# Side-chain swaps in a nanobody against a hemerythrin-like protein

The starting design was a 112-residue nanobody modelled against a hemerythrin-like domain-containing protein from Frankiaceae. All structures and binding outcomes here were computed, not measured. Numbering runs sequentially along each chain and follows no antibody scheme.

Target: MTDDGLARLVGPVHRDAVRLAAWAGESAPGADPRQIHRAGDAAVAAMCAHLATMGYVVYPEVSRLLPGAEERITRLLAGAREMMMIMRGIQQYAQGDTNPPGAEVTELRRELAAAISDHSRAEEELLREFDQASTPEQRRLIAAEYERTLPRAPSRPHPHLLRFRGPLGGRPRYRMMARFDYLLDTMDGRVIPWAKVREPGEVGPWGTWLLGRPPQATTTGSAPGPDVSQPVTTAARPRG

Starting nanobody: EVQLVESGGGLVQAGGSLRLSCVASGIPIGSLFLAWYRQPPGNERDWVATILVDHTIYADSVKGRFTVSRDNAKNTLYLQMNSLEPEDTATYYCWDFDNKIWGQGTLVTVSS

Folding the sequences together gives this model.
């Protein structure tokens, strides 16, 4: 089965994000609280990057090539902005010592999982329609750009970046937010390897990170603190 | 209904390797949200790994030594355990988050 459709391209991103948010919202058996916190934060990073990448790369092409898609994309973006408000709430609890009641962040994570599920259904339905109306060449080009862009997308909630037909204003603003998020993630020691967003760099020369130069080259990122779960690339997961 | 059956456990010397299997029935394994856990003798179950669509999350104690893989044609999840240590001695279980189902477990004993 060859998977060249955009609906099938984004499905794994949606399912992983839902699973991470649900895991964090239901407290997995036996996982320690730091793993739960990291799972919820990874769901946030994954959806922030996905939503920004859809707006930057995919929705413009769907709007151009599929008649009538503009209104549906507008509704998707409105729901995505609401989702980003949930994610901002989760990040308030993630920014340090646990001061807020655990029940509040757990409920926000459940809300996030539901919001991701609703988004996924509507978006995948639109993309299936686009898949039927587009050529394989068009889909391959969009998919390649999605996959190239996603790791470098903004990893924090920016509801204002999701403005349809407002200028994302272009590429400089998008890139600035992505670079600022990367800098902040690095300074905060954020651990988000499961989110498909570029893992924050290890502590090193400050300027090289701002310029996008890879830190240290060969290692999967390591947490700034001890006890950080590191995703060794799952080389044992071939497609298939 | 979903059922999970683990196998592949046994006795191995420290530094050795084993591969565990978790066979799912009743539903395609690719649609399940699964994890590996282990229960050392006389202790509570410890989390080992959680399996996402494109990633696997590992506990710090096994990172770099254990690898999860999936074979959809055989409906099987694997746990490849390398560089085994006596502390890895435990009964290993797979867990289905969606249906709240444990497998029966498979015992791994690592001798020094």

The nanobody sat on a largely helical patch, surrounding target Trp23 with Phe33 (CDR1), Trp47 (framework), Thr50 and Ile57 (CDR2), and Phe97 (CDR3). Further along CDR2, Leu52 lay against target Asp16 and Leu20, and His55 against target Trp194 and Lys196. Binder Asp54 formed a salt bridge with that lysine but also sat near the like-charged target Asp16. Each variant was built from, and compared with, the best design so far, called the reference.

## Variant 1

The predicted effect of p.Leu32Arg + p.Phe33Tyr was a large drop in target engagement. In CDR1, Leu32 had only grazed target Arg19, while Phe33 had rested against target Arg19 and Trp23. The variant could not be placed reliably, and neither swap could be singled out.

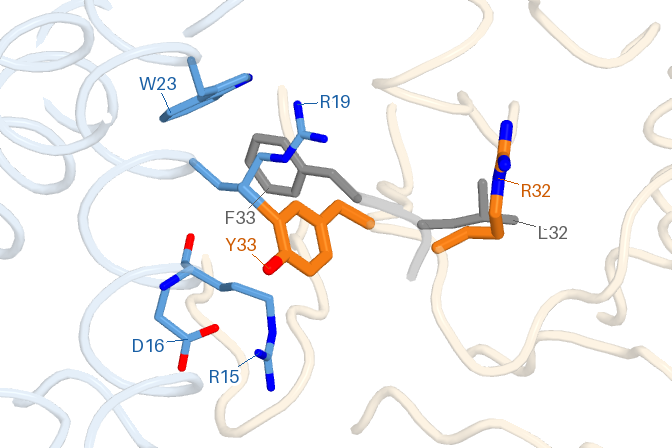
The p.Leu32Arg + p.Phe33Tyr swaps, old side chains gray and new ones orange, with target Arg15, Asp16, Arg19 and Trp23 in blue. These views use one predicted model apiece and draw its polar contacts as dashes; a bond that most other predictions lack is treated as absent in the text.

## Variant 2

The p.Val53Arg + p.Ala59Arg + p.Phe97Ile variant was predicted to bind far more tightly and became the reference. In CDR2, Arg53 replaced valine's backbone hydrogen bond to target Asp16 with a salt bridge, despite approaching target Lys196. Position 59 made no lasting contact either way, and Ile97 kept target Trp23 but lost Ala28.

As the pose shifted, binder Asp54 left target Asp16, while binder Leu52 gained packing and His55 a backbone hydrogen bond with target Trp194. Better charge pairing plausibly helped, though no swap was isolated.

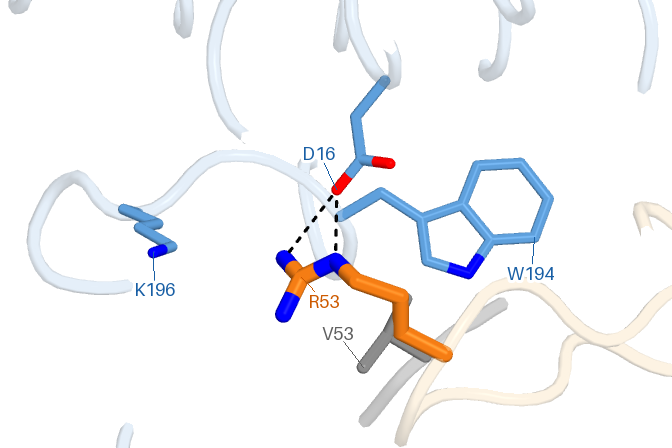
The p.Val53Arg swap with target Asp16, Trp194 and Lys196, the old binder overlaid on the new pose.

## Variant 3

The lone swap p.Leu32Val greatly underperformed the reference in predicted binding, leaving no dependable pose. Leucine's marginal contact with target Arg19 did not explain this. A shorter, beta-branched side chain may have altered the shape of CDR1.

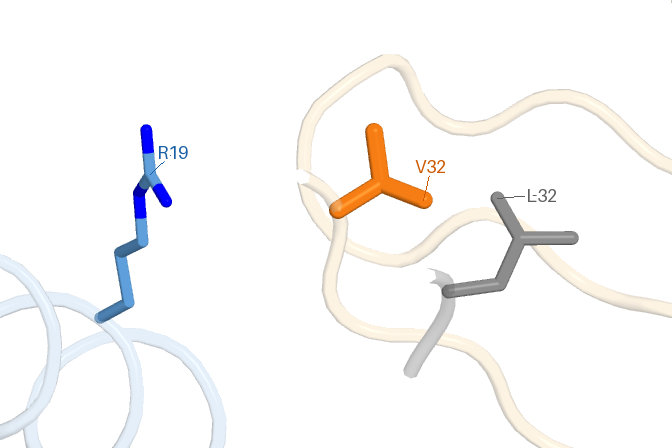
The p.Leu32Val swap beside target Arg19.

## Variant 4

With p.Leu32Tyr + p.Thr50Glu + p.Asp54Glu, computed binding worsened sharply, and no convincing complex emerged. Binder Thr50 had lain against target Trp23 and Trp194, whereas Leu32 had scarcely reached the target and Asp54 had held no stable contact. A carboxylate between two tryptophans could be costly to desolvate, but replacing Leu32 might have been enough.

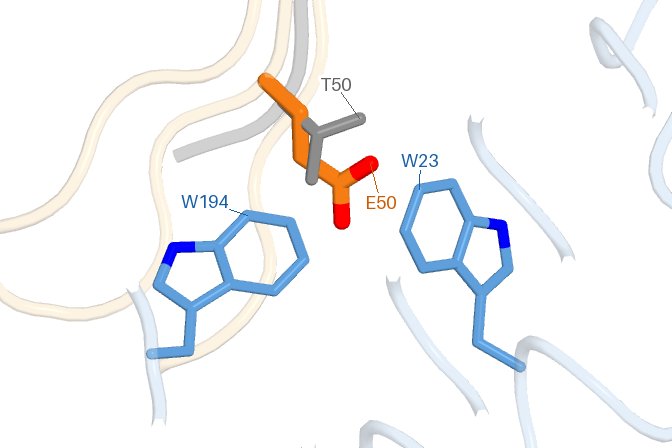
The p.Thr50Glu swap on the earlier pose, with target Trp23 and Trp194.

## Variant 5

Modelling suggested that p.Ile57Leu tightened binding, and this variant became the reference. The CDR2 side chain kept target Trp194 and exchanged target Gln35 for Arg38. The pose moved, costing binder Tyr37 its hydrogen bond to the backbone of target Pro29. Leucine is the same size as isoleucine but branches farther out, so the gain probably reflected shape.

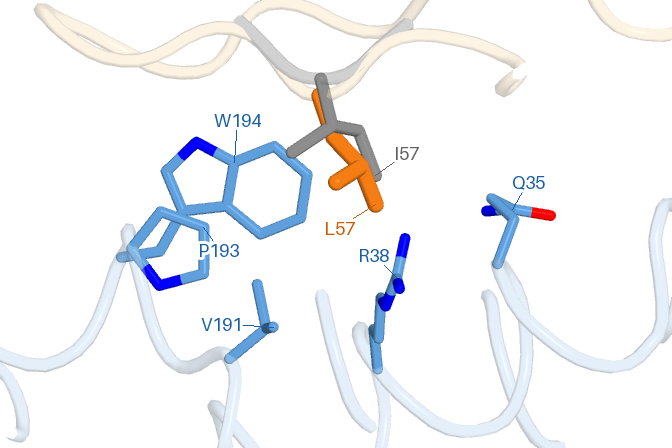
The p.Ile57Leu swap among target Gln35, Arg38 and Trp194.

## Variant 6

Predicted affinity after p.Arg53Ile + p.Ile97Phe stood far below the reference's. Binder Ile53 touched target Pro12 and Arg15 and made a backbone hydrogen bond to Asp16, but the salt bridge was gone. Binder Phe97 still met target Trp23, while Thr50 and Leu52 slipped off target Trp194. This fitted a useful charge pair at position 53, although the bulkier residue at 97 may also have mattered.

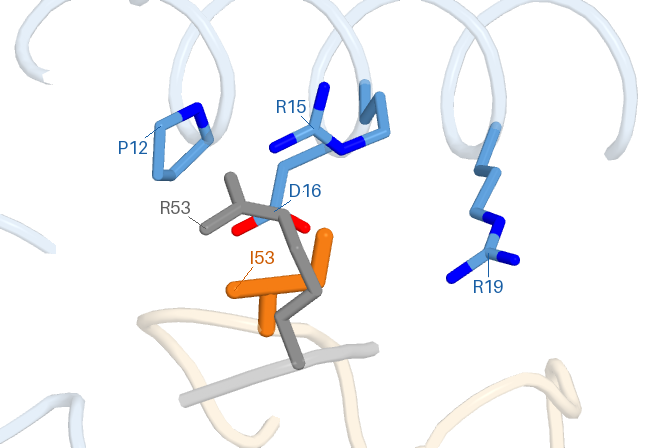
The p.Arg53Ile swap with target Pro12, Arg15 and Asp16, the old binder overlaid on the new pose.

## Variant 7

The computed effect of p.Ile97Val + p.Lys100Asn was much weaker engagement. In CDR3, the shorter Val97 hardly reached target Trp23, and Asn100 lost lysine's salt bridge to target Glu26. The pose also shifted, and either loss could have driven the decline.

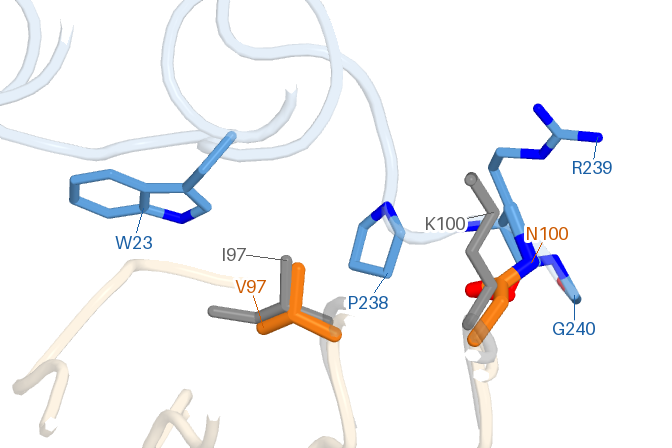
The p.Ile97Val + p.Lys100Asn swaps with target Trp23 and Pro238 to Gly240, the old binder overlaid on the new pose.

## Variant 8

The p.Leu52Asp variant was expected to bind far less tightly, and its placement was uncertain. Binder Leu52 had nestled against target Asp16, Leu20 and Trp194, with a backbone hydrogen bond to the last. Aspartate presumably sacrificed nonpolar packing while bringing a negative charge toward target Asp16.

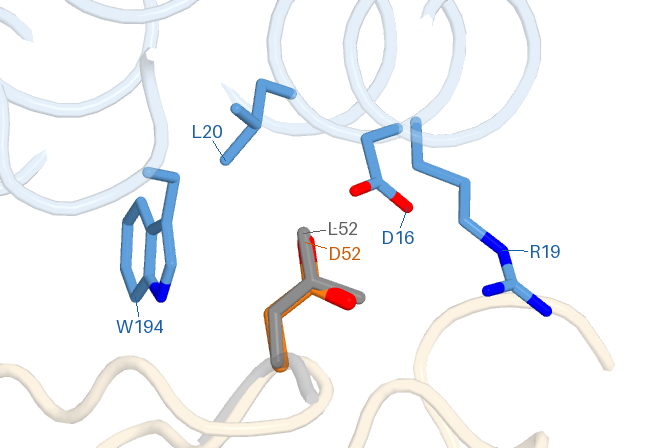
The p.Leu52Asp swap on the earlier pose, with target Asp16, Leu20 and Trp194.

## Variant 9

On its own, p.Phe33Tyr fell far short of the reference in predicted binding and gave no reliable pose. Binder Phe33 had leaned on target Arg19 and Trp23. Tyrosine adds only a hydroxyl, suggesting that this site lacked room or a partner for a polar group.

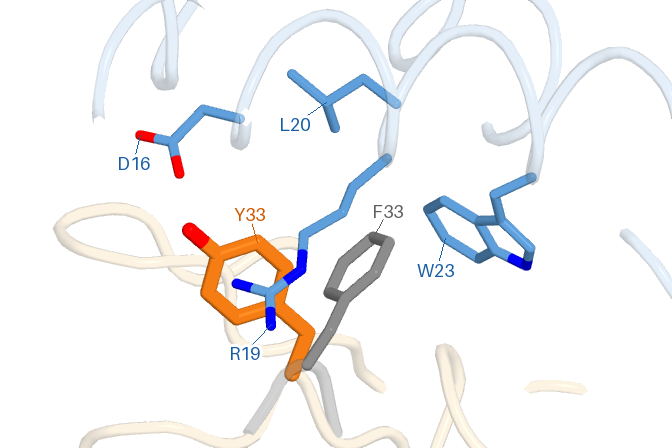
The p.Phe33Tyr swap on the earlier pose, with target Arg19, Leu20 and Trp23.

## Variant 10

Modelled binding with p.Thr50Ser + p.Leu52Lys + p.Leu57Tyr worsened greatly, without a trustworthy pose. All three CDR2 residues had touched target Trp194. Serine removed a methyl group, lysine brought charge near target Leu20, and tyrosine added bulk near target Arg38; any could have disrupted the packing.

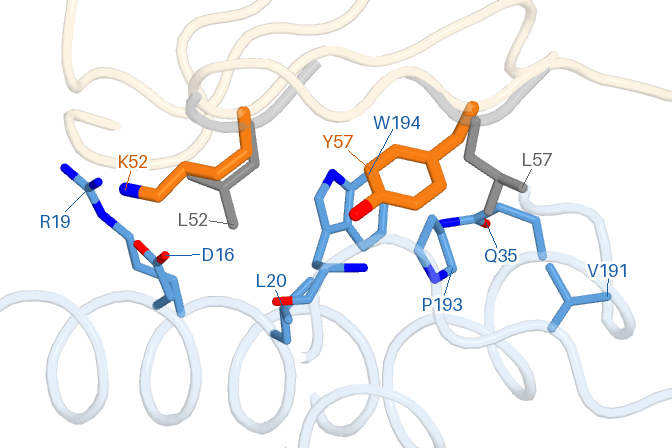
The p.Leu52Lys + p.Leu57Tyr swaps on the earlier pose, with target Asp16, Leu20, Gln35 and Trp194.

## Variant 11

The modelled complex suggested that p.His55Met left binding about unchanged, so the reference stayed. Binder His55 had contacted target Pro193 and Trp194, whereas methionine reached the nonpolar target residues Leu20, Ala42 and Val191. Neighbouring CDR2 residues lost contacts with target Trp194, perhaps cancelling the gain.

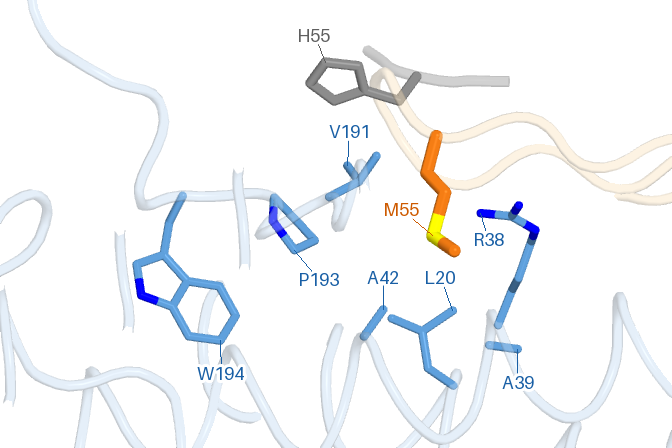
The p.His55Met swap among target Leu20, Ala42, Val191, Pro193 and Trp194.

## Variant 12

Computed affinity after p.Phe33Asp stood far below the reference's, and no pose was well defined. Aspartate might have paired with target Arg19, but it removed the CDR1 ring that had covered that residue and target Trp23. Together with the tyrosine result, this pointed to a need for nonpolar packing.

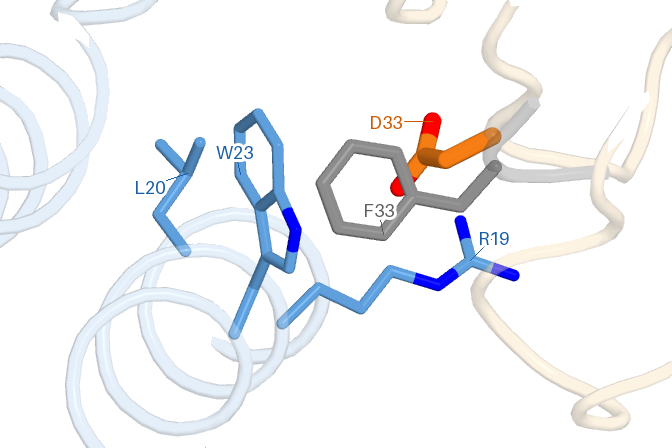
The p.Phe33Asp swap on the earlier pose, with target Arg19, Leu20 and Trp23.

## Variant 13

With p.Thr50Met, predicted engagement was comparable to the reference's, and the swap was not kept. Methionine touched target Trp23 and Trp194, as threonine had. In the shifted pose, binder Leu52 gained target Arg19 while binder Leu57 lost target Arg38, part of an apparently even trade.

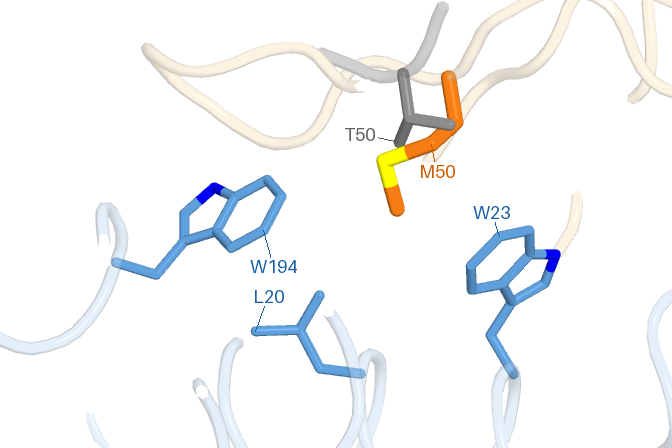
The p.Thr50Met swap beside target Leu20, Trp23 and Trp194.

## Variant 14

The p.His55Phe + p.Thr56Ile variant was predicted to bind more tightly and became the reference. Binder Phe55 kept target Pro193 and spread across Leu20, Ala39, Ala42 and Val191. Position 56 stayed peripheral, brushing target Ser229 instead of Trp194. Binder Phe33 gained target Leu20, while several CDR2 contacts with target Trp194 disappeared. The ring may have filled this hydrophobic patch better than methionine, although a contribution from Ile56 could not be excluded.

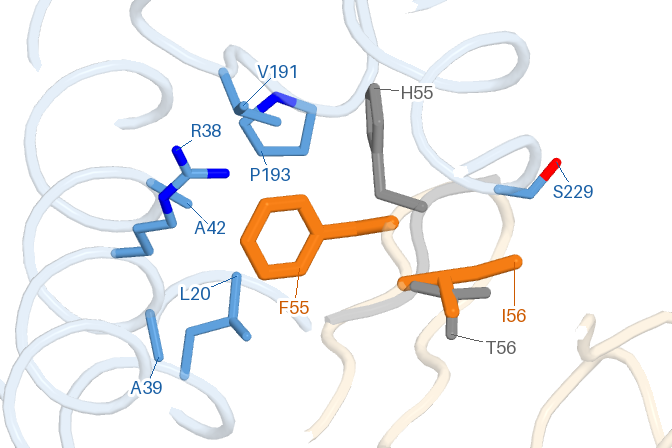
The p.His55Phe + p.Thr56Ile swaps with target Leu20, Ala39, Ala42, Val191, Pro193 and Ser229, the old binder overlaid on the new pose.

## Variant 15

The set p.Thr50Phe + p.Tyr58Met + p.Arg59Tyr trailed the reference badly in computed binding. In CDR2, position 50 still met target Trp23, Met58 lost tyrosine's faint contact with target Gln35, and position 59 still only skimmed target Asp32. Binder Trp47, however, came away from target Trp23 and Gly30. Crowding by Phe50 was one possible cause.

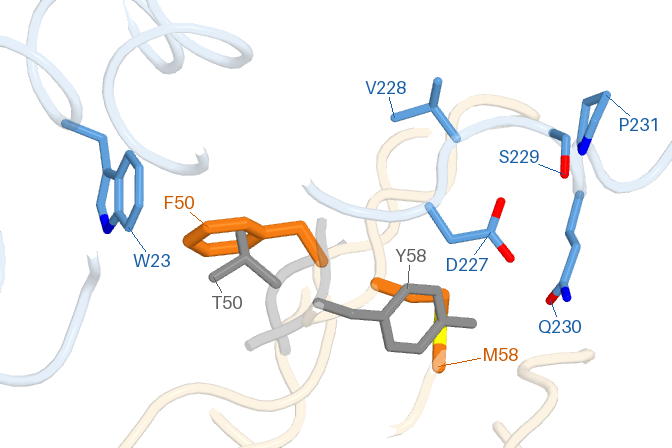
The p.Thr50Phe + p.Tyr58Met swaps with target Trp23 and Asp227 to Pro231.

## Variant 16

Predicted binding with p.Leu52Tyr + p.Phe55Tyr worsened steeply, and the nanobody found no clear placement. Binder Leu52 had fitted against target Asp16, Arg19 and Leu20, and binder Phe55 against the adjoining hydrophobic patch. Extra bulk at 52 or a buried hydroxyl at 55 could have been responsible.

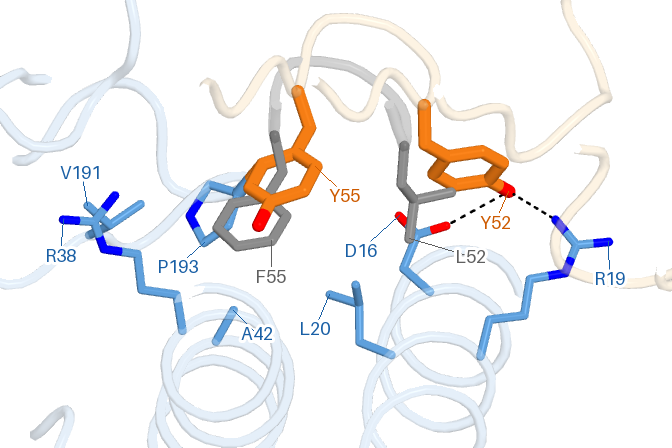
The p.Leu52Tyr + p.Phe55Tyr swaps among target Asp16, Arg19, Leu20, Ala42 and Val191.

## The resulting design and what the target favored

Variant 14 was the best overall, carrying p.Val53Arg + p.His55Phe + p.Thr56Ile + p.Ile57Leu + p.Ala59Arg + p.Phe97Ile. Its interface was modelled with confidence, and its predicted binding far exceeded the starting design's.

Final nanobody: EVQLVESGGGLVQAGGSLRLSCVASGIPIGSLFLAWYRQPPGNERDWVATILRDFILYRDSVKGRFTVSRDNAKNTLYLQMNSLEPEDTATYYCWDIDNKIWGQGTLVTVSS

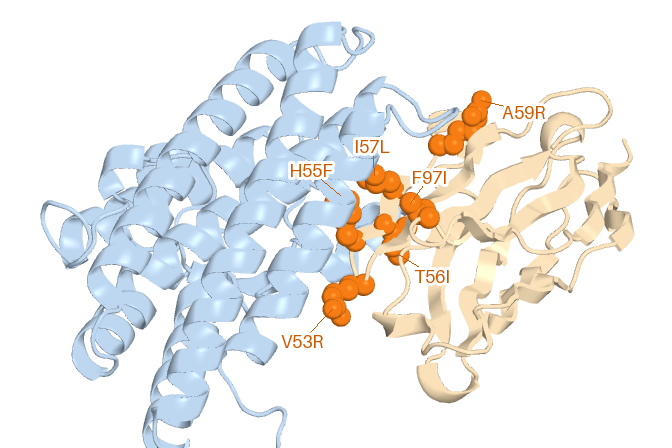
The whole final complex, target pale blue and binder pale orange, with side chains that differ from the start as orange spheres.

The predictions favored a largely nonpolar cover for target Leu20 and Trp23, supplied by binder Phe33, Trp47, Leu52, Leu57 and Ile97, with threonine or methionine at 50. They also favored designs with Phe55 against target Ala39, Ala42, Val191 and Pro193, and with Arg53 opposite target Asp16. Binder Asp60 and Asp98 added salt bridges to target Arg34 and Arg19, respectively, though neither was varied.

The predictions disfavored a hydroxyl or negative charge at binder position 33, aspartate at 52, and even the mild change of Leu32 to valine. Less certainly, because these swaps came in groups, they argued against glutamate or phenylalanine at 50, lysine at 52, tyrosine at 52, 55 or 57, shortening Ile97, and removing the positive charge at 53 or 100.